The target was disulfide bond formation protein DsbA from Streptomyces.

Target sequence: MSEANPRPVLLEIWCDLQCPDCRSALEDLHALRARYGGALEIQLRHFPLEKHKYAFAAAQAAEEAAVQGRAWPYVEALLARVEELASRGEDVLVETARDLGLDAGELETSLIDGRHILVVDTDQAEGKAMRIAGTPTYVVGGQVLDGSKSQEGLRERIEQAVDGLLGRGPGA

Starting minibinder: MSEEEEERERMIKRYRRAAEALAGVIEEYRESLRSGSKSPEEQFALLRIAKYKAISLDNLKEDFEERFGSYLLQ

Predicted structure:
């Protein structure tokens, strides 16, 4: 059945990994994955806020976790520790990698040599060009759905956009 | 070694490695100016990297001083 439509809908979530609102968004992401399965691809885009001291480093760490094949497990584990990240800094990034069985030494090295700086900086610049003002913000089908002030009703709006792109009626 | 002593040593080591990495990027940039070995775009990328490394280094220094109440450098 899905062979006739091999392109999943792309949902971007623009996230700051030191943002508690991005942690709150995980419930919606899990629900969206469960609802759409392979019809939906959820992609992290980095939007580290300047007020969050470790958000840029956390984004770099997530990029290294992606290189090691564990992007989303790392991101979710890190968001669960957002208060620890704020108070303990880069130790939390390295500990989270170790706890997941990643190469934590290589992840720490990647933060030091800065191999992911340009990817994160470029995402941040693109988000600013799109006028993303806070996190989390979703982008799907050209629609920007800002969840930074309230996430109430946001999953339903995302579902409506995704369903429209998939050619489905409401309530699929 | 106590947990606090281990944390202090880890923070100092991370800071030194980060400072060396920043110095390396700065030297790479300076060498590119002397040799002409890099395009303007590549030179700008080095400056972007150096900017964020400098911010990270400042954060590490601030964290150490806040945590231990003493100067990390000298």
């Amino acid at each position: 059945m899905s062979e006739a439509n091999p392109r999943p809908v792309l949902l971007e979530i623009w996230c700051d990994l030191q943002c508690p609102d991005c942690r709150s968004a995980l419930e919606d992401l899990h629900a969206l994955r469960a609802r759409y399965g392979g019809a939906l691809e959820i992609q992290l885009r980095h939007f580290p806020l300047e007020k969050h001291k470790y958000a840029f480093a956390a984004a770099q760490a997530a990029e290294e976790a992606a290189v090691q094949g564990r992007a989303w497990p790392y991101v979710e584990a890190l968001l669960a520790r957002v208060e620890e990240l704020a108070s303990r800094g880069e130790d939390v990034l390295v500990e989270t990698a170790r706890d997941l069985g990643l190469d934590a030494g290589e992840l720490e090295t990647s933060l030091i040599d800065g191999r992911h700086i340009l990817v994160v900086d470029t995402d941040q610049a693109e988000g600013k060009a799109m006028r993303i003002a806070g996190t989390p913000t979703y982008v799907v089908g050209g629609q920007v759905l800002d969840g930074s002030k309230s996430q109430e009703g946001l999953r339903e709006r995302i579902e409506q956009a995704v369903d429209g792109l998939l050619g489905r009626g409401p309530g699929a | 070694m106590s947990e606090e002593e281990e944390e202090r040593e880890r923070m100092i080591k991370r800071y030194r490695r980060a400072a060396e990495a920043l110095a390396g990027v700065i030297e790479e940039y300076r060498e590119s100016l002397r040799s002409g070995s890099k395009s303007p775009e590549e030179q700008f990328a080095l400056l972007r990297i150096a900017k964020y490394k400098a911010i990270s280094l400042d954060n590490l220094k601030e964290d150490f001083e806040e945590r231990f109440g003493s100067y990390l450098l000298q």

All structures and binding outcomes here were computed by prediction, and none was measured experimentally.

The first mutant changed the binder's arginine 10 to glutamine, arginine 14 to isoleucine, arginine 17 to tyrosine and lysine 53 to asparagine, which was predicted to strongly disfavor binding. On the first helix, Arg10 and Arg14 had formed salt bridges to the target's Asp91, Arg14 also to Glu108, and Arg17 had hydrogen-bonded to Thr109. On the second, Lys53 had bonded to the target's backbone at Ile112 and Asp113. The mutant could not be placed reliably, perhaps because four positive charges had been removed opposite an acidic surface.

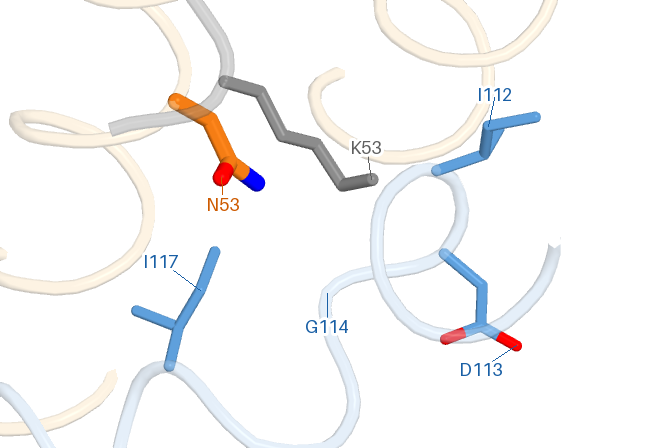
Lysine 53 to asparagine near the target's Ile112 and Asp113, with old side chains gray, new ones orange and target residues blue. In every panel, a dashed line is a polar contact in that particular model; the text counts only contacts that most of the models share.

Arginine 10 to glycine, arginine 48 to glutamine, isoleucine 49 to methionine and leucine 60 to phenylalanine came out as probably much looser than the starting design. Arg48 had paired with the target's Asp121, bonded to Thr122 and rested against Leu118; glutamine managed only a hydrogen bond to Asp121. Gly10 lost the bridge to the target's Asp91, and Phe60 found no lasting partner. Met49 preserved the packing on the target's Ile117 and Leu118, so the lost charge pairs seemed the likelier cause.

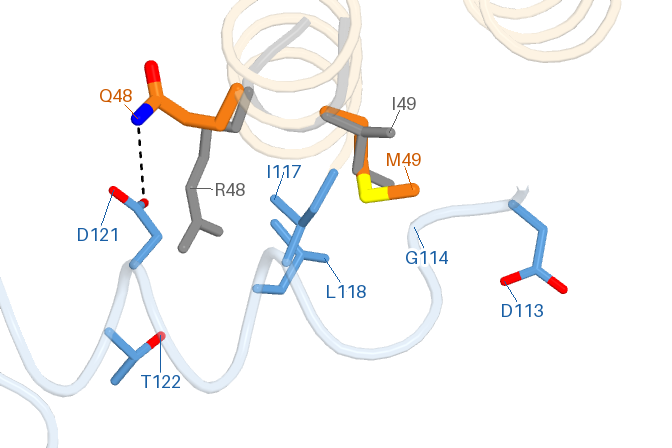
Arginine 48 to glutamine and isoleucine 49 to methionine beside the target's Ile117, Leu118, Asp121 and Thr122.

Modelled with the target, the mutant carrying arginine 14 to lysine, arginine 48 to alanine, serine 56 to alanine and leucine 60 to asparagine appeared a far weaker binder than the start. Lys14 bridged to the target's Glu90 instead of Asp91 and Glu108, while Ala48 was too short to replace arginine's grip around Asp121. Binder positions 56 and 60 made little contact before or after.

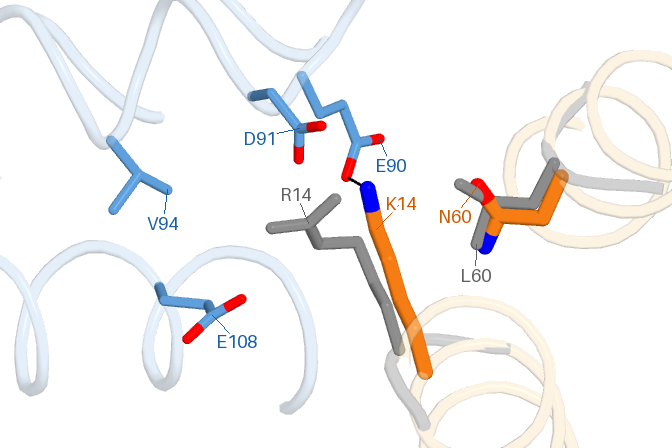
Arginine 14 to lysine and leucine 60 to asparagine near the target's Glu90, Asp91 and Glu108.

Changing arginine 14 to lysine, leucine 33 to valine, tyrosine 52 to histidine and serine 56 to phenylalanine was predicted to favor binding. Where serine had only grazed the target's Glu90, the phenylalanine ring lay against Glu90, Leu111 and Ile112, plausibly burying greasy surface. Lys14 bridged to the target's Glu90 and Glu108. His52 kept tyrosine's packing on the target's own Phe56 and Ile117 and its bond to Asp121, but lost the one to Gln124. Val33 lay outside the interface. No single change could be credited, and all four were carried forward.

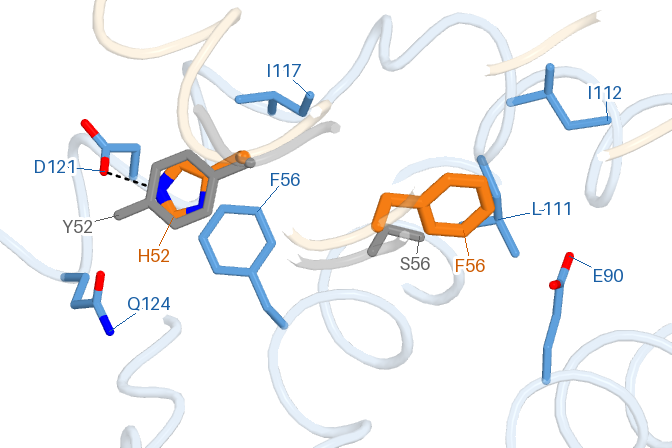
Tyrosine 52 to histidine and serine 56 to phenylalanine with the target's Phe56, Glu90, Leu111, Ile112 and Asp121.

Serine 39 to threonine, histidine 52 to tyrosine and phenylalanine 56 to aspartate gave a complex predicted to be much looser than the best design so far. Tyr52 regained its bond to the target's Gln124, and Thr39 sat in a loop without target contacts. Asp56 gave up the ring's packing and put a negative charge beside the target's Glu90, the most likely source of trouble.

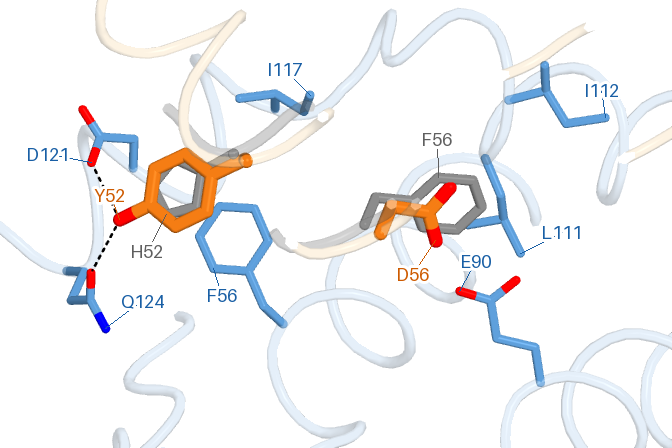
Histidine 52 to tyrosine and phenylalanine 56 to aspartate near the target's Glu90, Leu111, Ile112 and Gln124.

The mutant with lysine 14 to tyrosine, alanine 45 to lysine, histidine 52 to isoleucine and aspartate 63 to tyrosine also looked far weaker in the model. The original residues had held the target's Glu90 and Glu108, Leu118, Asp121, and Lys53 and Tyr54, respectively. No dependable binding arrangement emerged, so the loss could not be traced to one change.

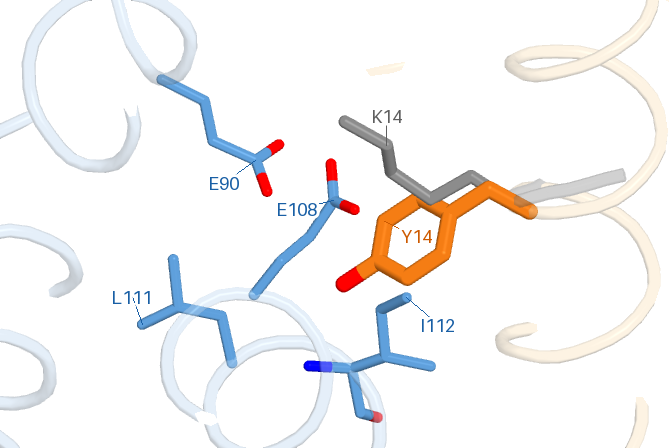
Lysine 14 to tyrosine, laid onto the earlier design's pose, near the target's Glu90, Glu108 and Ile112.

On the second helix, alanine 45 to proline, isoleucine 49 to leucine, asparagine 59 to phenylalanine and aspartate 63 to asparagine were together predicted to disfavor binding. Pro45 and Leu49 still touched the target's Leu118, and Phe59 added packing on Tyr54. Neutral Asn63, however, lost the salt bridge to the target's Lys53 and the hydrogen bond to Tyr54. Proline may also have strained the helix.

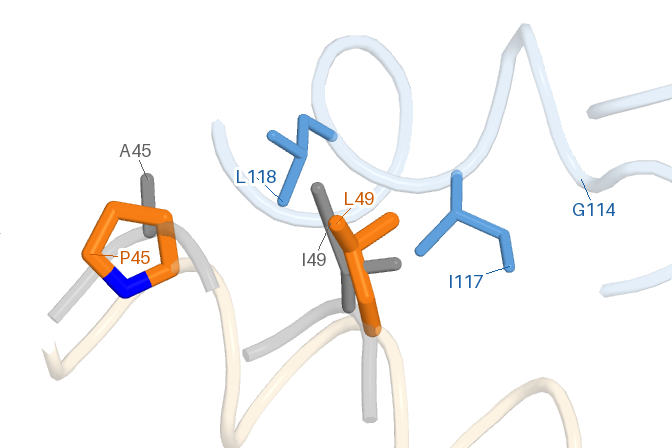
Isoleucine 49 to leucine and alanine 45 to proline beside the target's Ile117 and Leu118.

Isoleucine 49 to valine, phenylalanine 56 to valine, asparagine 59 to histidine and glutamate 62 to methionine were computed to be much looser than the best design so far. Val49 kept its packing, but Val56 hardly reached the target's Leu111 and Ile112, suggesting that this spot needed size as well as hydrophobicity. His59 and Met62 both let go of the target's Lys53, costing a salt bridge.

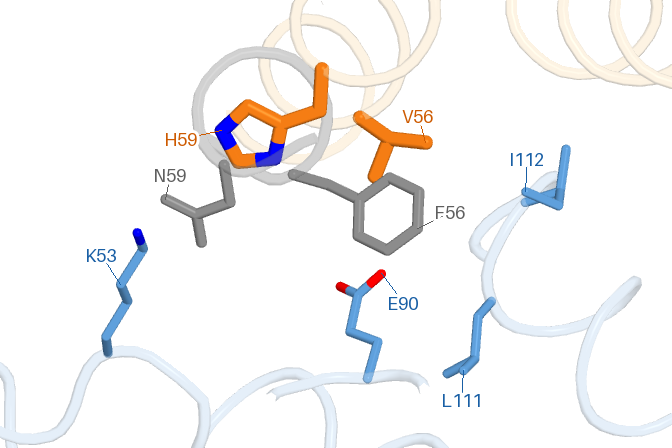
Phenylalanine 56 to valine and asparagine 59 to histidine near the target's Lys53, Leu111 and Ile112.

With valine 25 to isoleucine, arginine 67 to lysine, leucine 72 to glutamate and glutamine 74 to asparagine, the modelled binder seemed no different in strength, and the changes were not kept. Only position 67 touched the target. Its salt bridge to the target's Asp91 faded, but the binder's Lys14 picked one up there, possibly compensating.

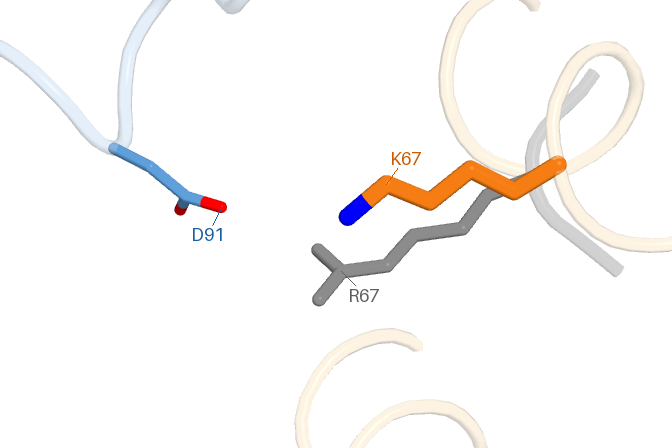
Arginine 67 to lysine beside the target's Asp91.

Changing lysine 14 to asparagine, histidine 52 to lysine and phenylalanine 56 to threonine was predicted to strongly disfavor binding. Asn14 lost both salt bridges, and Thr56, like valine, only brushed the target's Leu111 and Ile112. Lys52 still packed on the target's Phe56 and Ile117 but, despite its charge, did not pair with Asp121.

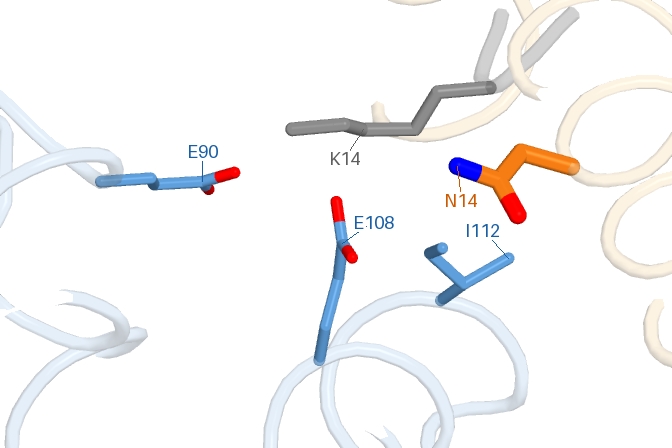
Lysine 14 to asparagine near the target's Glu90, Glu108 and Ile112.

Methionine 11 to arginine, lysine 14 to arginine and alanine 21 to serine came out as probably tighter than the best design so far in the prediction. Arg14 again bridged to the target's Asp91 and Glu108, giving up lysine's contacts with Glu90. Where alanine had scarcely met the target's Ile112, Ser21 packed against it and hydrogen-bonded to its backbone. Arg11 only skimmed the target's Asp91, though its charge may have suited that acidic patch. All three changes were carried forward, with their separate contributions unknown.

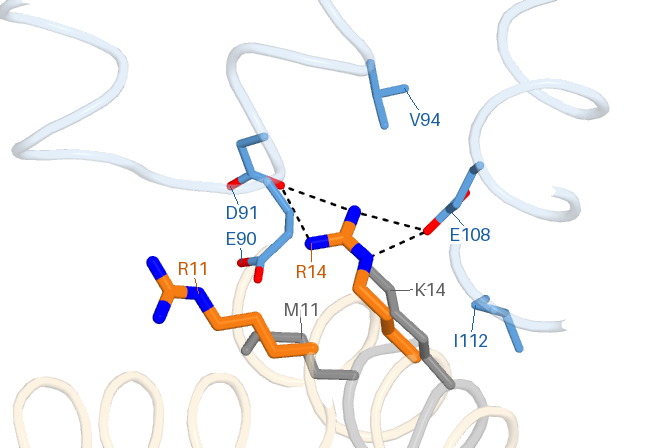
Lysine 14 to arginine and methionine 11 to arginine near the target's Glu90, Asp91 and Glu108.

Against that design, the mutant with arginine 14 to asparagine, serine 21 to tyrosine and histidine 52 to leucine was modelled as a weaker binder. Asn14 replaced two salt bridges with a hydrogen bond to the target's Glu108. Tyr21 and Leu52 both packed, but lost their hydrogen bonds to the target's Ile112 and Asp121, respectively. Packing apparently did not make up for the missing polar contacts.

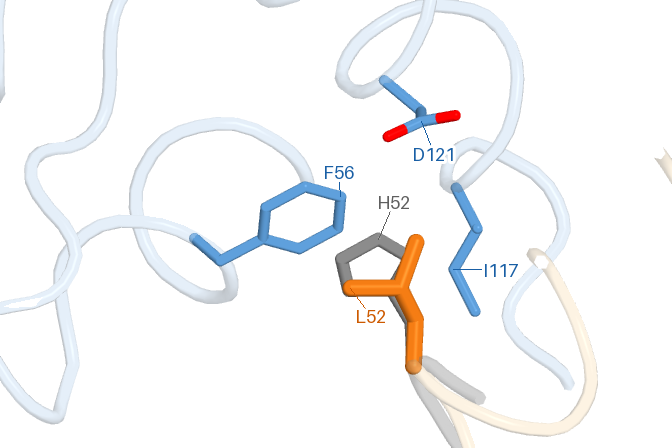
Histidine 52 to leucine beside the target's Phe56, Ile117 and Asp121.

Arginine 14 to threonine, serine 21 to alanine and asparagine 59 to glutamine were predicted to disfavor binding. Gln59 reproduced asparagine's packing and backbone bond at the target's Lys53. Thr14 and Ala21 merely leaned on the target's Ile112, which pointed to the lost salt bridges and serine hydrogen bond as likely causes.

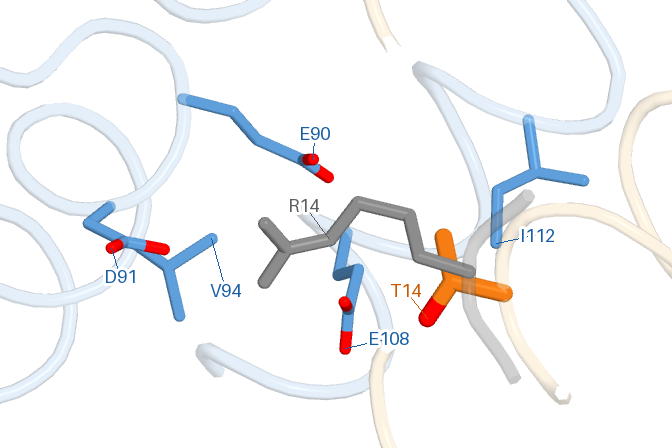
Arginine 14 to threonine near the target's Asp91, Glu108 and Ile112.

Arginine 17 to serine, histidine 52 to tyrosine and aspartate 63 to glutamate gave a computed complex that was probably looser than the best design so far. Ser17 lost the hydrogen bond to the target's Thr109, and Tyr52 bonded to Gln124 instead of Asp121. Glu63 still held the target's Tyr54 but no longer bridged to Lys53, so keeping the charge had not preserved the pairing.

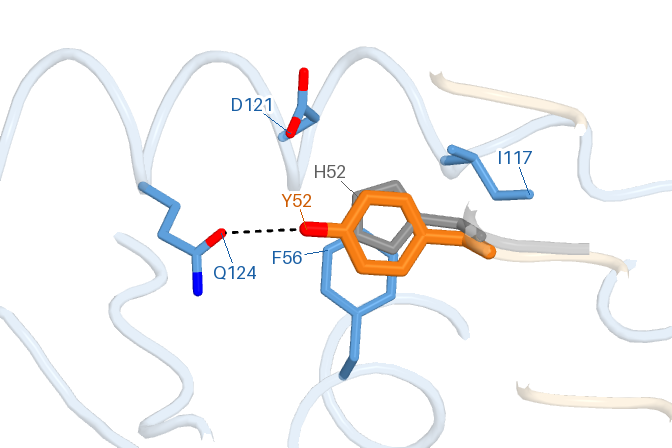
Histidine 52 to tyrosine with the target's Phe56, Ile117, Asp121 and Gln124.

The mutant with arginine 14 to tyrosine, lysine 53 to asparagine and glutamate 62 to isoleucine appeared far weaker when modelled. Tyr14 packed broadly and bonded to the target's Glu108 backbone, but made no salt bridges. The shorter Asn53 lost the backbone bonds to the target's Ile112 and Asp113, and Ile62 could not pair with the target's Lys53. Polar anchors had thus gone at three places.

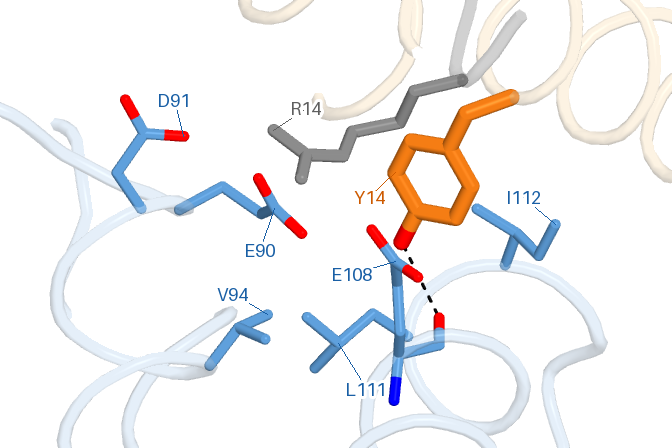
Arginine 14 to tyrosine near the target's Glu90, Asp91, Glu108 and Ile112.

The best design overall was the eleventh mutant, predicted to bind better than the start. It carried Arg11, Ser21, Val33, His52 and Phe56, with Arg14 restored.

Final sequence: MSEEEEERERRIKRYRRAAESLAGVIEEYRESVRSGSKSPEEQFALLRIAKHKAIFLDNLKEDFEERFGSYLLQ

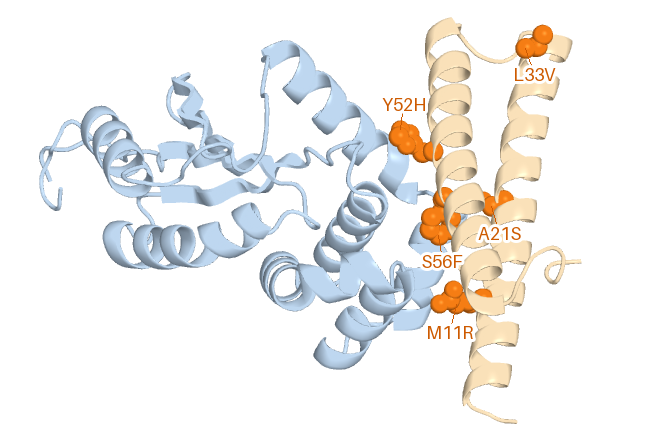
The whole final complex, with the target pale blue, the binder pale orange and side chains that differ from the start as orange spheres.

Although changes were only tried in groups, the predictions favored positive residues at binder positions 10 and 14, facing the target's Asp91 and Glu108, and at 48, facing Asp121. They favored a large aromatic at 56 against the target's Leu111 and Ile112, and an aliphatic residue at 49 against Ile117 and Leu118. Preferred hydrogen bonds came from Arg17 to the target's Thr109, from Ser21 and Lys53 to its backbone around Ile112, and from His52 to Asp121. The target's Lys53 was best met by the binder's Asn59, Glu62 and Asp63. The predictions argued against small or acidic side chains at 56, neutral ones at 14 or 48, and trading the binder's polar anchors for packing alone.